# Fitting a helical minibinder to an HxlR-type helix-turn-helix protein

A protein surface that mixes charged and hydrophobic groups poses a chemical problem: a partner must cover the nonpolar side chains while compensating any polar group that it separates from water. The site considered here, on an HTH hxlR-type domain-containing protein from Bacteroidota, presented such a mixture across helices, strands and a loop.

Target sequence: MATININGNIKEATCEQELSAIRDSLEILGGKWKLRIMRYLNNRKEGQNTFKKIQREIEGISAKMLSKELHDLEINLLVSRTVLDTRPITVKYAITEYGSSVLPVTESLVIWGLNHREKIKA

Starting minibinder, 68 residues: MDSPAVREFKRLAEEFARNPSLPTAEAFEARLYELYKSGQFTLDDADRLFYIMEHEYAEGWDKVAAQQ

Backbone model:
Amino acid sequence: MATININGNIKEATCEQELSAIRDSLEILGGKWKLRIMRYLNNRKEGQNTFKKIQREIEGISAKMLSKELHDLEINLLVSRTVLDTRPITVKYAITEYGSSVLPVTESLVIWGLNHREKIKA
Amino acid sequence: MDSPAVREFKRLAEEFARNPSLPTAEAFEARLYELYKSGQFTLDDADRLFYIMEHEYAEGWDKVAAQQ
Repeated sequence: MATININGNIKEATCEQELSAIRDSLEILGGKWKLRIMRYLNNRKEGQNTFKKIQREIEGISAKMLSKELHDLEINLLVSRTVLDTRPITVKYAITEYGSSVLPVTESLVIWGLNHREKIKA
Repeated sequence: MDSPAVREFKRLAEEFARNPSLPTAEAFEARLYELYKSGQFTLDDADRLFYIMEHEYAEGWDKVAAQQ
């Protein structure tokens, strides 16, 4: 059972709370692209990550899907969108500090996925 | 109603939609910078227009990406 912090008190989550939490997490972070976009942005914090740069460098994502995913990430406070007064004007996307809290989850997924790939090769 | 500056930007955006390419994308981007520099648009206006271009002209951006 996972634990939760309520007013400084550590308690075990109920089974219902755990199932509800995993459902909510998948609703926000699920799909083919959201976690890949977040890791992309985290690895390029110093870059000017414009829409067309992201689309070009994340192979296979359509503009329609990228637009939807970036919007969903922005409304959940995981990614920021900033207009810059450069020549030409630039709009850049960056992972937020709150969005960085998701990155350990992505590390666990990578480890499990690589191990799973090895498991099924035999 | 749209101002003359907004109407001109919209014409360039429509040209991108008809003939998607880096040159047609660069044309509306360059015009937007000129409107900002002249004081006709704020950065907030530019932000909103880029958002529209990302959402409403997605097929054009797919064609640009395919061209590299």

All structures and binding effects described here were computed, and only experiments could confirm them.

In the starting model, binder helix 3 ran from the target's strands, around R81 and V83, to its helical surface near Q55 and A63. Binder helix 2 lay against the target loop spanning D85 to I89. Each trial was compared with the parent, the best design up to that point, and its mutations were carried forward only where stated. Below, target residues are labelled as such, and all others belong to the binder.

## Helix 3 and the neighbouring face of helix 2

Trial 1 combined F50→I and E59→D in helix 3. F50 had rested against target I89 and V91, whereas E59 had no persistent partner. Predicted affinity increased greatly, and the variant became the parent. I50 touched the same hydrophobic residues, and D59 remained free. Elsewhere, H55 gained a hydrogen bond to the backbone of target S67, and A65 left target Q55. The smaller, branched isoleucine may have fitted the patch better, although this trial alone could not separate the mutations.

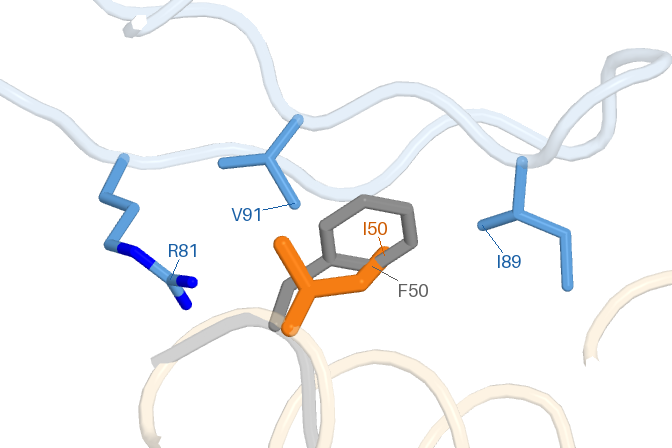
F50→I beside target R81, I89 and V91, with the old side chain in gray, the new one in orange and target residues in blue. Throughout, dashed lines are the polar contacts of just the one model drawn; the text follows the consensus of the predictions, so the two can differ.

Trial 2 introduced E54→M and W61→E in the same helix. E54 had formed a salt bridge with target R81, hydrogen-bonded to target Y93 and touched target F51, while W61 had leaned on target K52. The pair was predicted to be severely damaging, and no reliable binding arrangement emerged. Loss of the carboxylate at 54, the broad ring at 61, or both could have been responsible.

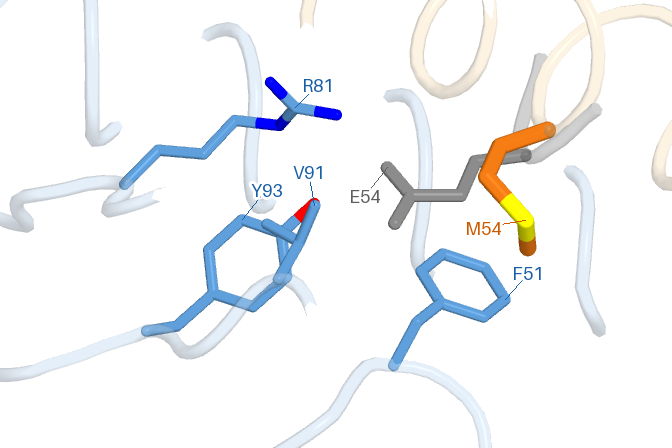
E54→M among target F51, R81, V91 and Y93.

In trial 3, Y33→D in helix 2 accompanied V64→I in helix 3. Y33 had lain along target T86 and R87, and V64 had made no lasting contact. Predicted affinity decreased sharply. D33 touched target P88 and hydrogen-bonded to the backbone of target I89, but L43 and A46 lost contact with that isoleucine. The new polar bond probably did not compensate for poorer coverage of the loop, though an effect of I64 could not be excluded.

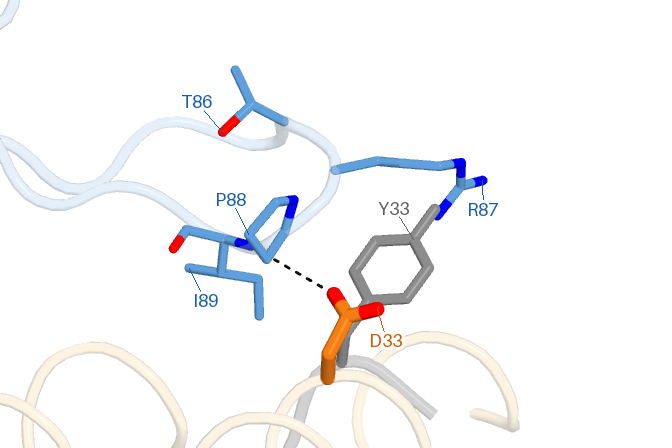
Y33→D next to target T86, R87, P88 and I89.

Trial 4 paired Y33→W with E54→F, enlarging the ring beside target T86 and R87 and replacing the acid that met target F51, R81 and Y93. A large decrease in predicted affinity followed. The complex could not be modelled with confidence, so crowding at the loop and lost polar bonds at 54 both remained possible causes.

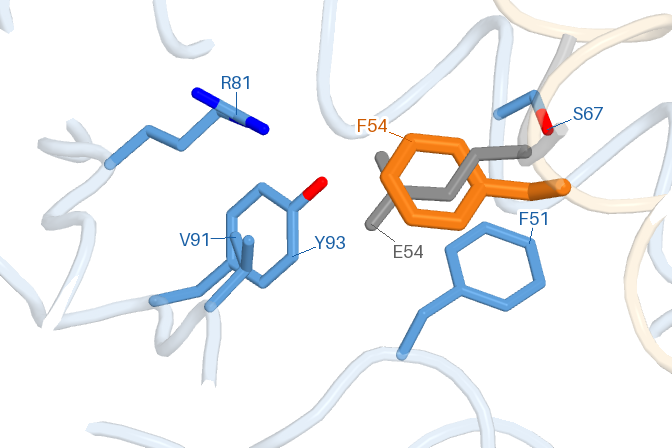
E54→F with target F51, S67, R81, V91 and Y93.

## The strand-facing surface and the binder's body

Trial 5 made the single mutation D47→S, early in helix 3, where aspartate had formed a salt bridge with target R81 and touched target V83. This was predicted to be advantageous, and S47 was carried forward. Serine kept the contact with target V83 and hydrogen-bonded to target R81 through both side chain and backbone. Meanwhile, Y51 lost contact with that arginine, and E54 lost its salt bridge and its close fit against target Y93, while keeping the hydrogen bond. A small hydroxyl may have offered better geometry here, since an exposed salt bridge need not outweigh well-placed neutral bonds.

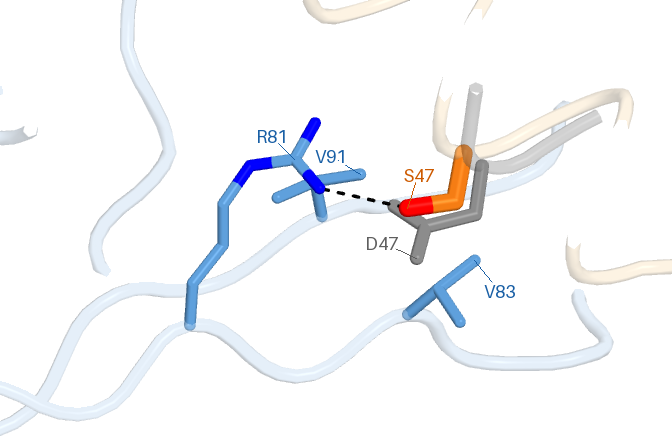
D47→S near target R81, V83 and V91.

Trial 6 brought together K10→R, at a helix 1 position with no regular target contact, and H55→E, at a helix 3 position that had hydrogen-bonded to target S67. The mutations were predicted to be tolerated, with no clear gain. E55 only grazed target S67, D62 lay less closely against target A63, and Q68 reached target R56. Either the histidine's bond contributed little or other changes offset its loss.

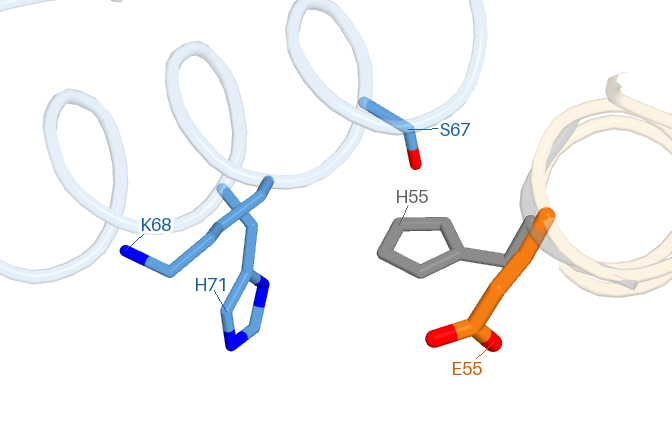
H55→E alongside target S67, K68 and H71.

Trial 7 reversed a charge with E54→R. In this parent, the glutamate touched target F51 and hydrogen-bonded to target Y93. Predicted affinity decreased steeply, leaving no trustworthy model of the complex. A longer, positive side chain would plausibly have been repelled by nearby target R81, and it could not have accepted the tyrosine's hydrogen bond.

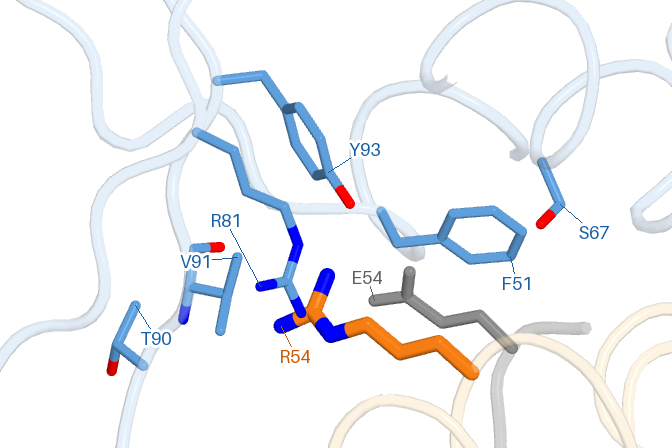
E54→R laid onto the parent's pose, with target F51, S67, R81, V91 and Y93.

Trial 8 changed two phenylalanines that lacked stable target contacts, through F9→L in helix 1 and F41→I in the loop before helix 3. Predicted affinity increased, and both mutations entered the parent. Neither new residue engaged the target. However, L32 now met target I89, Y51 returned to target R81, and E54 regained its salt bridge, while A46 and A58 lost contact with target I89 and K64, respectively. Repacking within the binder may have adjusted its helices, but the contacts offered no direct explanation.

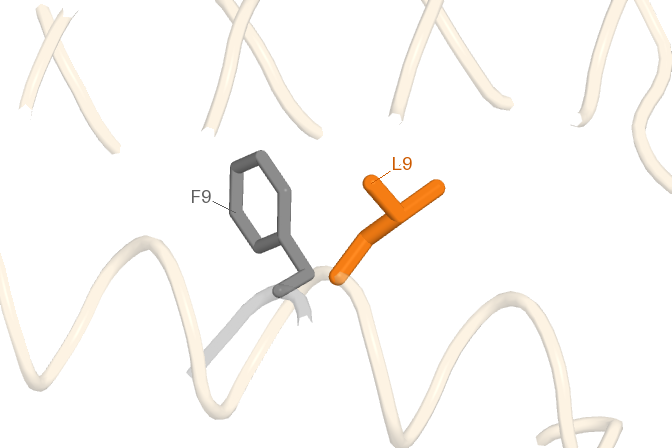
F9→L, with no target residue close enough to be drawn.

## The middle and far end of helix 3

Trial 9 replaced two acids through E54→I and D62→I. E54 had contacted target F51, S67, R81 and Y93. D62 had sat against target S62 and A63, hydrogen-bonding to target Q55 and to the backbone of target A63 and K64. The combination was predicted to be highly damaging, and the binder could not be placed reliably. Isoleucine's inability to form side-chain hydrogen bonds may have mattered at either site.

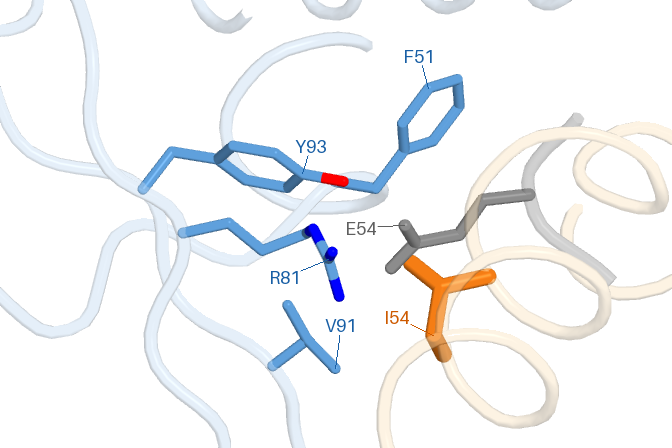
E54→I amid target F51, R81, V91 and Y93.

In trial 10, I50→W enlarged the residue on target I89 and V91, and D62→F replaced the acid bonded to target Q55, A63 and K64. Predicted affinity again decreased greatly, with no dependable structure to inspect. Excess bulk at 50 and lost hydrogen bonds at 62 were both reasonable explanations.

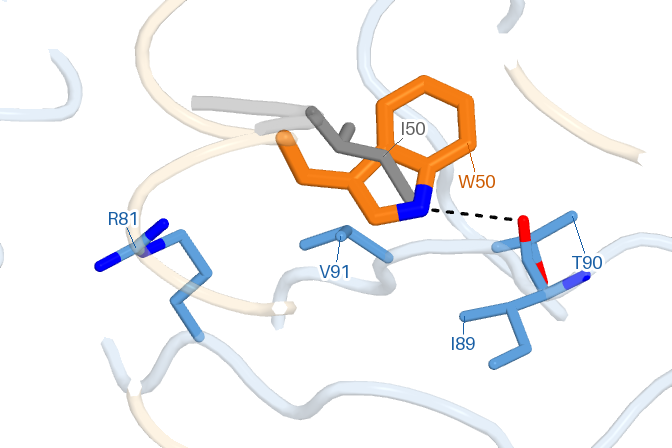
I50→W beside target R81, I89, T90 and V91.

Trial 11 made only D62→N, exchanging the carboxylate at target Q55, S62, A63 and K64 for an amide of similar size. Predicted affinity decreased. N62 still touched target A63 and bonded to its backbone, but the other partners were lost. Target A63 and K64 begin a helix, where exposed backbone NH groups commonly favor a negative acceptor. Aspartate therefore seemed to cap that helix in a way that matching its shape could not reproduce.

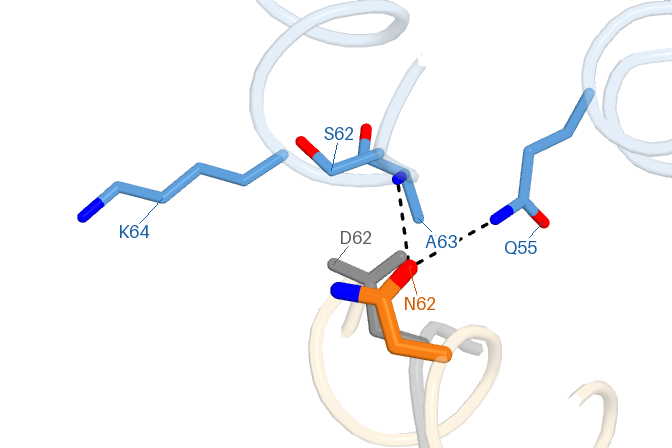
D62→N with target Q55, S62, A63 and K64.

Trial 12 applied E54→Y to the residue between target F51, S67, R81 and Y93. The mutation was predicted to be strongly damaging. Y54 lay against target F51 and K52 without the glutamate's polar bonds. H55 picked up a hydrogen bond to target Y93 and A46 returned to target I89, but Y33 withdrew from target T86 and I89. Aromatic contact apparently could not replace a carboxylate suited to this partly polar site.

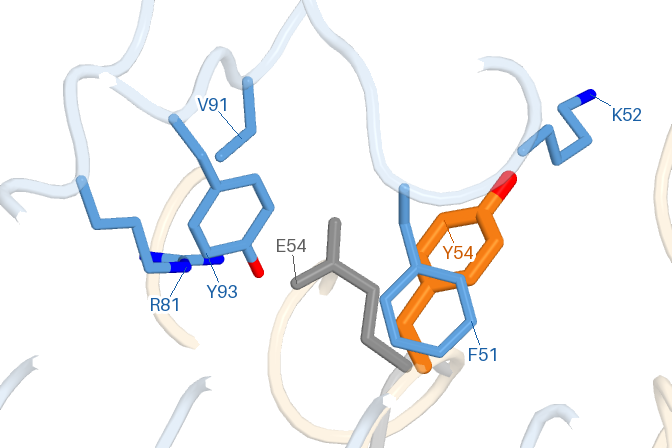
E54→Y among target F51, K52, R81, V91 and Y93.

Trial 13 placed a charge against target I89 and V91 with I50→E. The result was a decrease in predicted affinity. E50 still reached target V91, but both it and L43 lost target I89. The cost of removing water from a carboxylate probably made it a poor cover for this hydrophobic patch.

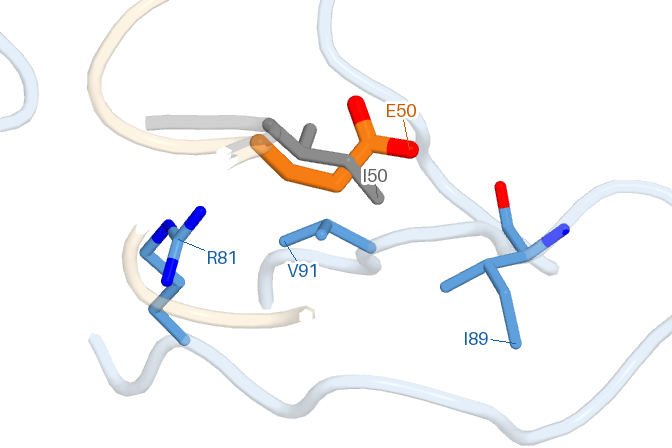
I50→E near target R81, I89 and V91.

Trial 14 repeated I50→E at that patch and added E54→V, removing the acid bonded to target R81 and Y93. Here the decrease in predicted affinity was large. E50 touched target V91 and formed its own salt bridge with target R81, while V54 retained only target F51 and Y33 lost target I89. Comparison with trial 13 suggested that an acid one helical turn away could not substitute for E54.

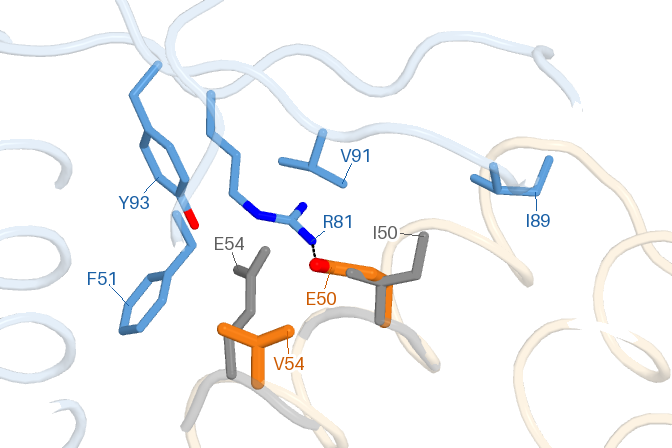
E54→V and I50→E with target F51, R81, I89, V91 and Y93.

## The two ends of the interface

Trial 15 combined S47→W and D62→L. S47 had engaged target R81 and V83, and D62 had bonded to target Q55, A63 and K64. Together they were predicted to be very damaging, and no convincing bound arrangement was found. Polar bonds were probably disrupted at both ends of helix 3, though each mutation's share was unknown.

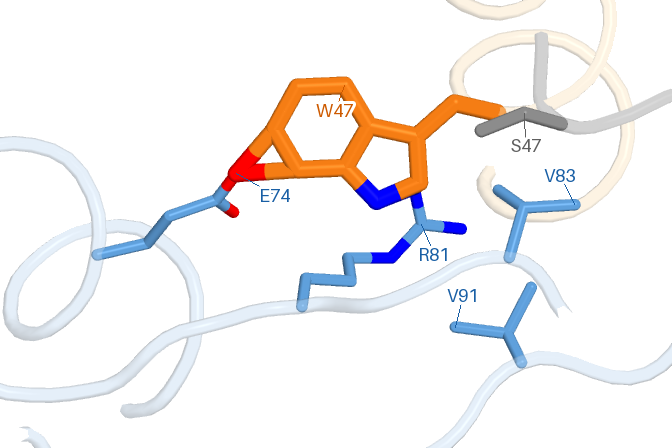
S47→W beside target E74, R81, V83 and V91.

Trial 16 restored a starting residue with D59→E, where the aspartate had only brushed target K64. Predicted affinity was essentially unchanged, and the parent kept D59. The longer glutamate formed a salt bridge with target K64, perhaps too exposed to water to add much. Although made in a later parent, this reversal pointed to F50→I as the likely source of the gain in trial 1.

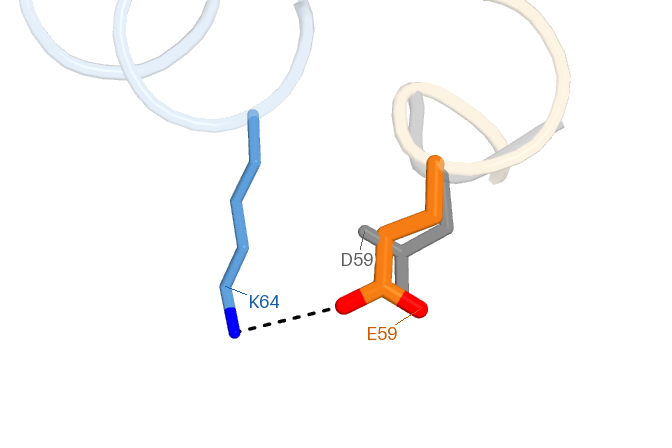
D59→E next to target K64.

Trial 17 joined Y36→L in helix 2 to D62→T. Y36 had hydrogen-bonded to target D85 and touched target I89, while D62 had held its network around target Q55, A63 and K64. Predicted affinity decreased substantially. L36 kept only target I89, T62 scarcely reached target A63, and L43 lost target V83, D85 and I89. Although E29 gained contact with target P88, both ends of the interface appeared to have loosened.

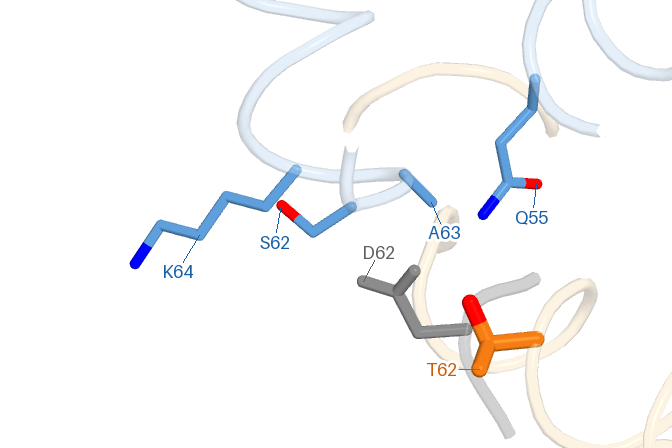
D62→T near target Q55, S62, A63 and K64.

Trial 18 introduced L43→V and S47→M. L43, at the start of helix 3, had spanned target V83, D85 and I89, and S47 had hydrogen-bonded to target R81. The pair was predicted to be damaging. V43 reached only target V83, M47 rested on target R81 without hydrogen bonds, and Y36 lost target D85. New contacts, including a salt bridge from K37 to target D85, apparently did not make up for the shorter reach at 43, the missing hydroxyl at 47, or both.

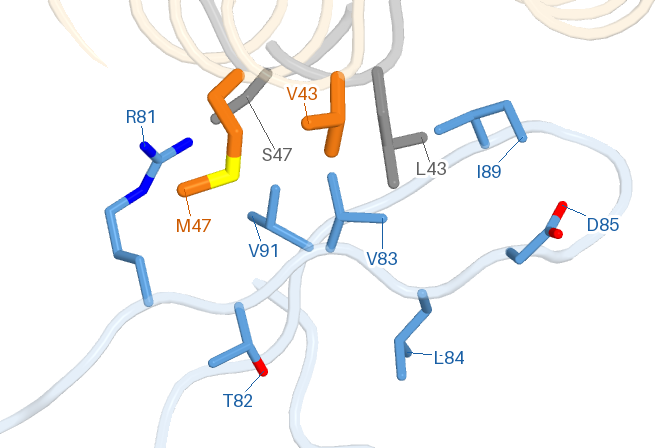
S47→M and L43→V with target R81, V83, D85, I89 and V91.

## The interface as a whole

The best design in the series was that of trial 8, carrying F9→L, F41→I, D47→S, F50→I and E59→D. Its predicted affinity was far above that of the start, and its interface was modelled with confidence.

Final sequence: MDSPAVRELKRLAEEFARNPSLPTAEAFEARLYELYKSGQITLDDASRLIYIMEHEYADGWDKVAAQQ

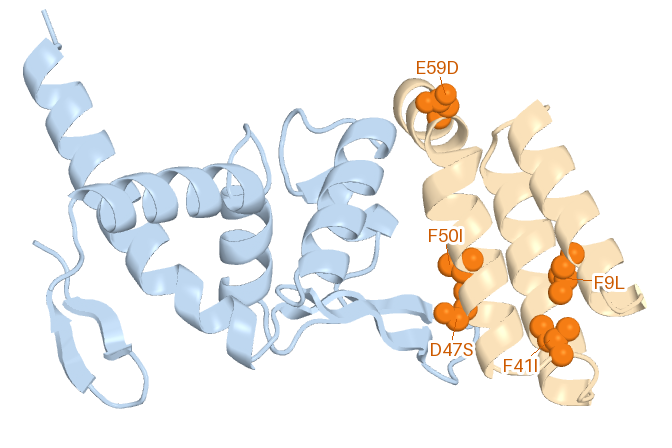
The final complex, with the target in pale blue, the binder in pale orange and side chains that differ from the start as orange spheres.

The predictions favored two acidic anchors on helix 3: glutamate at 54, among target F51, R81 and Y93, and aspartate at 62, against the backbone of target A63 and K64. Every variant that replaced either had lower predicted affinity, including single mutations as conservative as D62→N. They also favored a medium-sized hydrophobic residue at 50, isoleucine, over target I89 and V91, and a small hydrogen-bonding residue at 47, serine, beside target R81.

Around the target loop, the preferred models kept Y33, Y36 and L43, and farther along they kept W61 against target K52, although the evidence for these came only from paired mutations. Positions 55 and 59 appeared more permissive. The changes to avoid, by these predictions, were hydrophobic, aromatic or positive residues at 54, loss of the carboxylate at 62, and an acid at 50. An added salt bridge did not by itself raise predicted affinity, which seemed to depend more on matching each side chain's size and polarity to the surface it faced.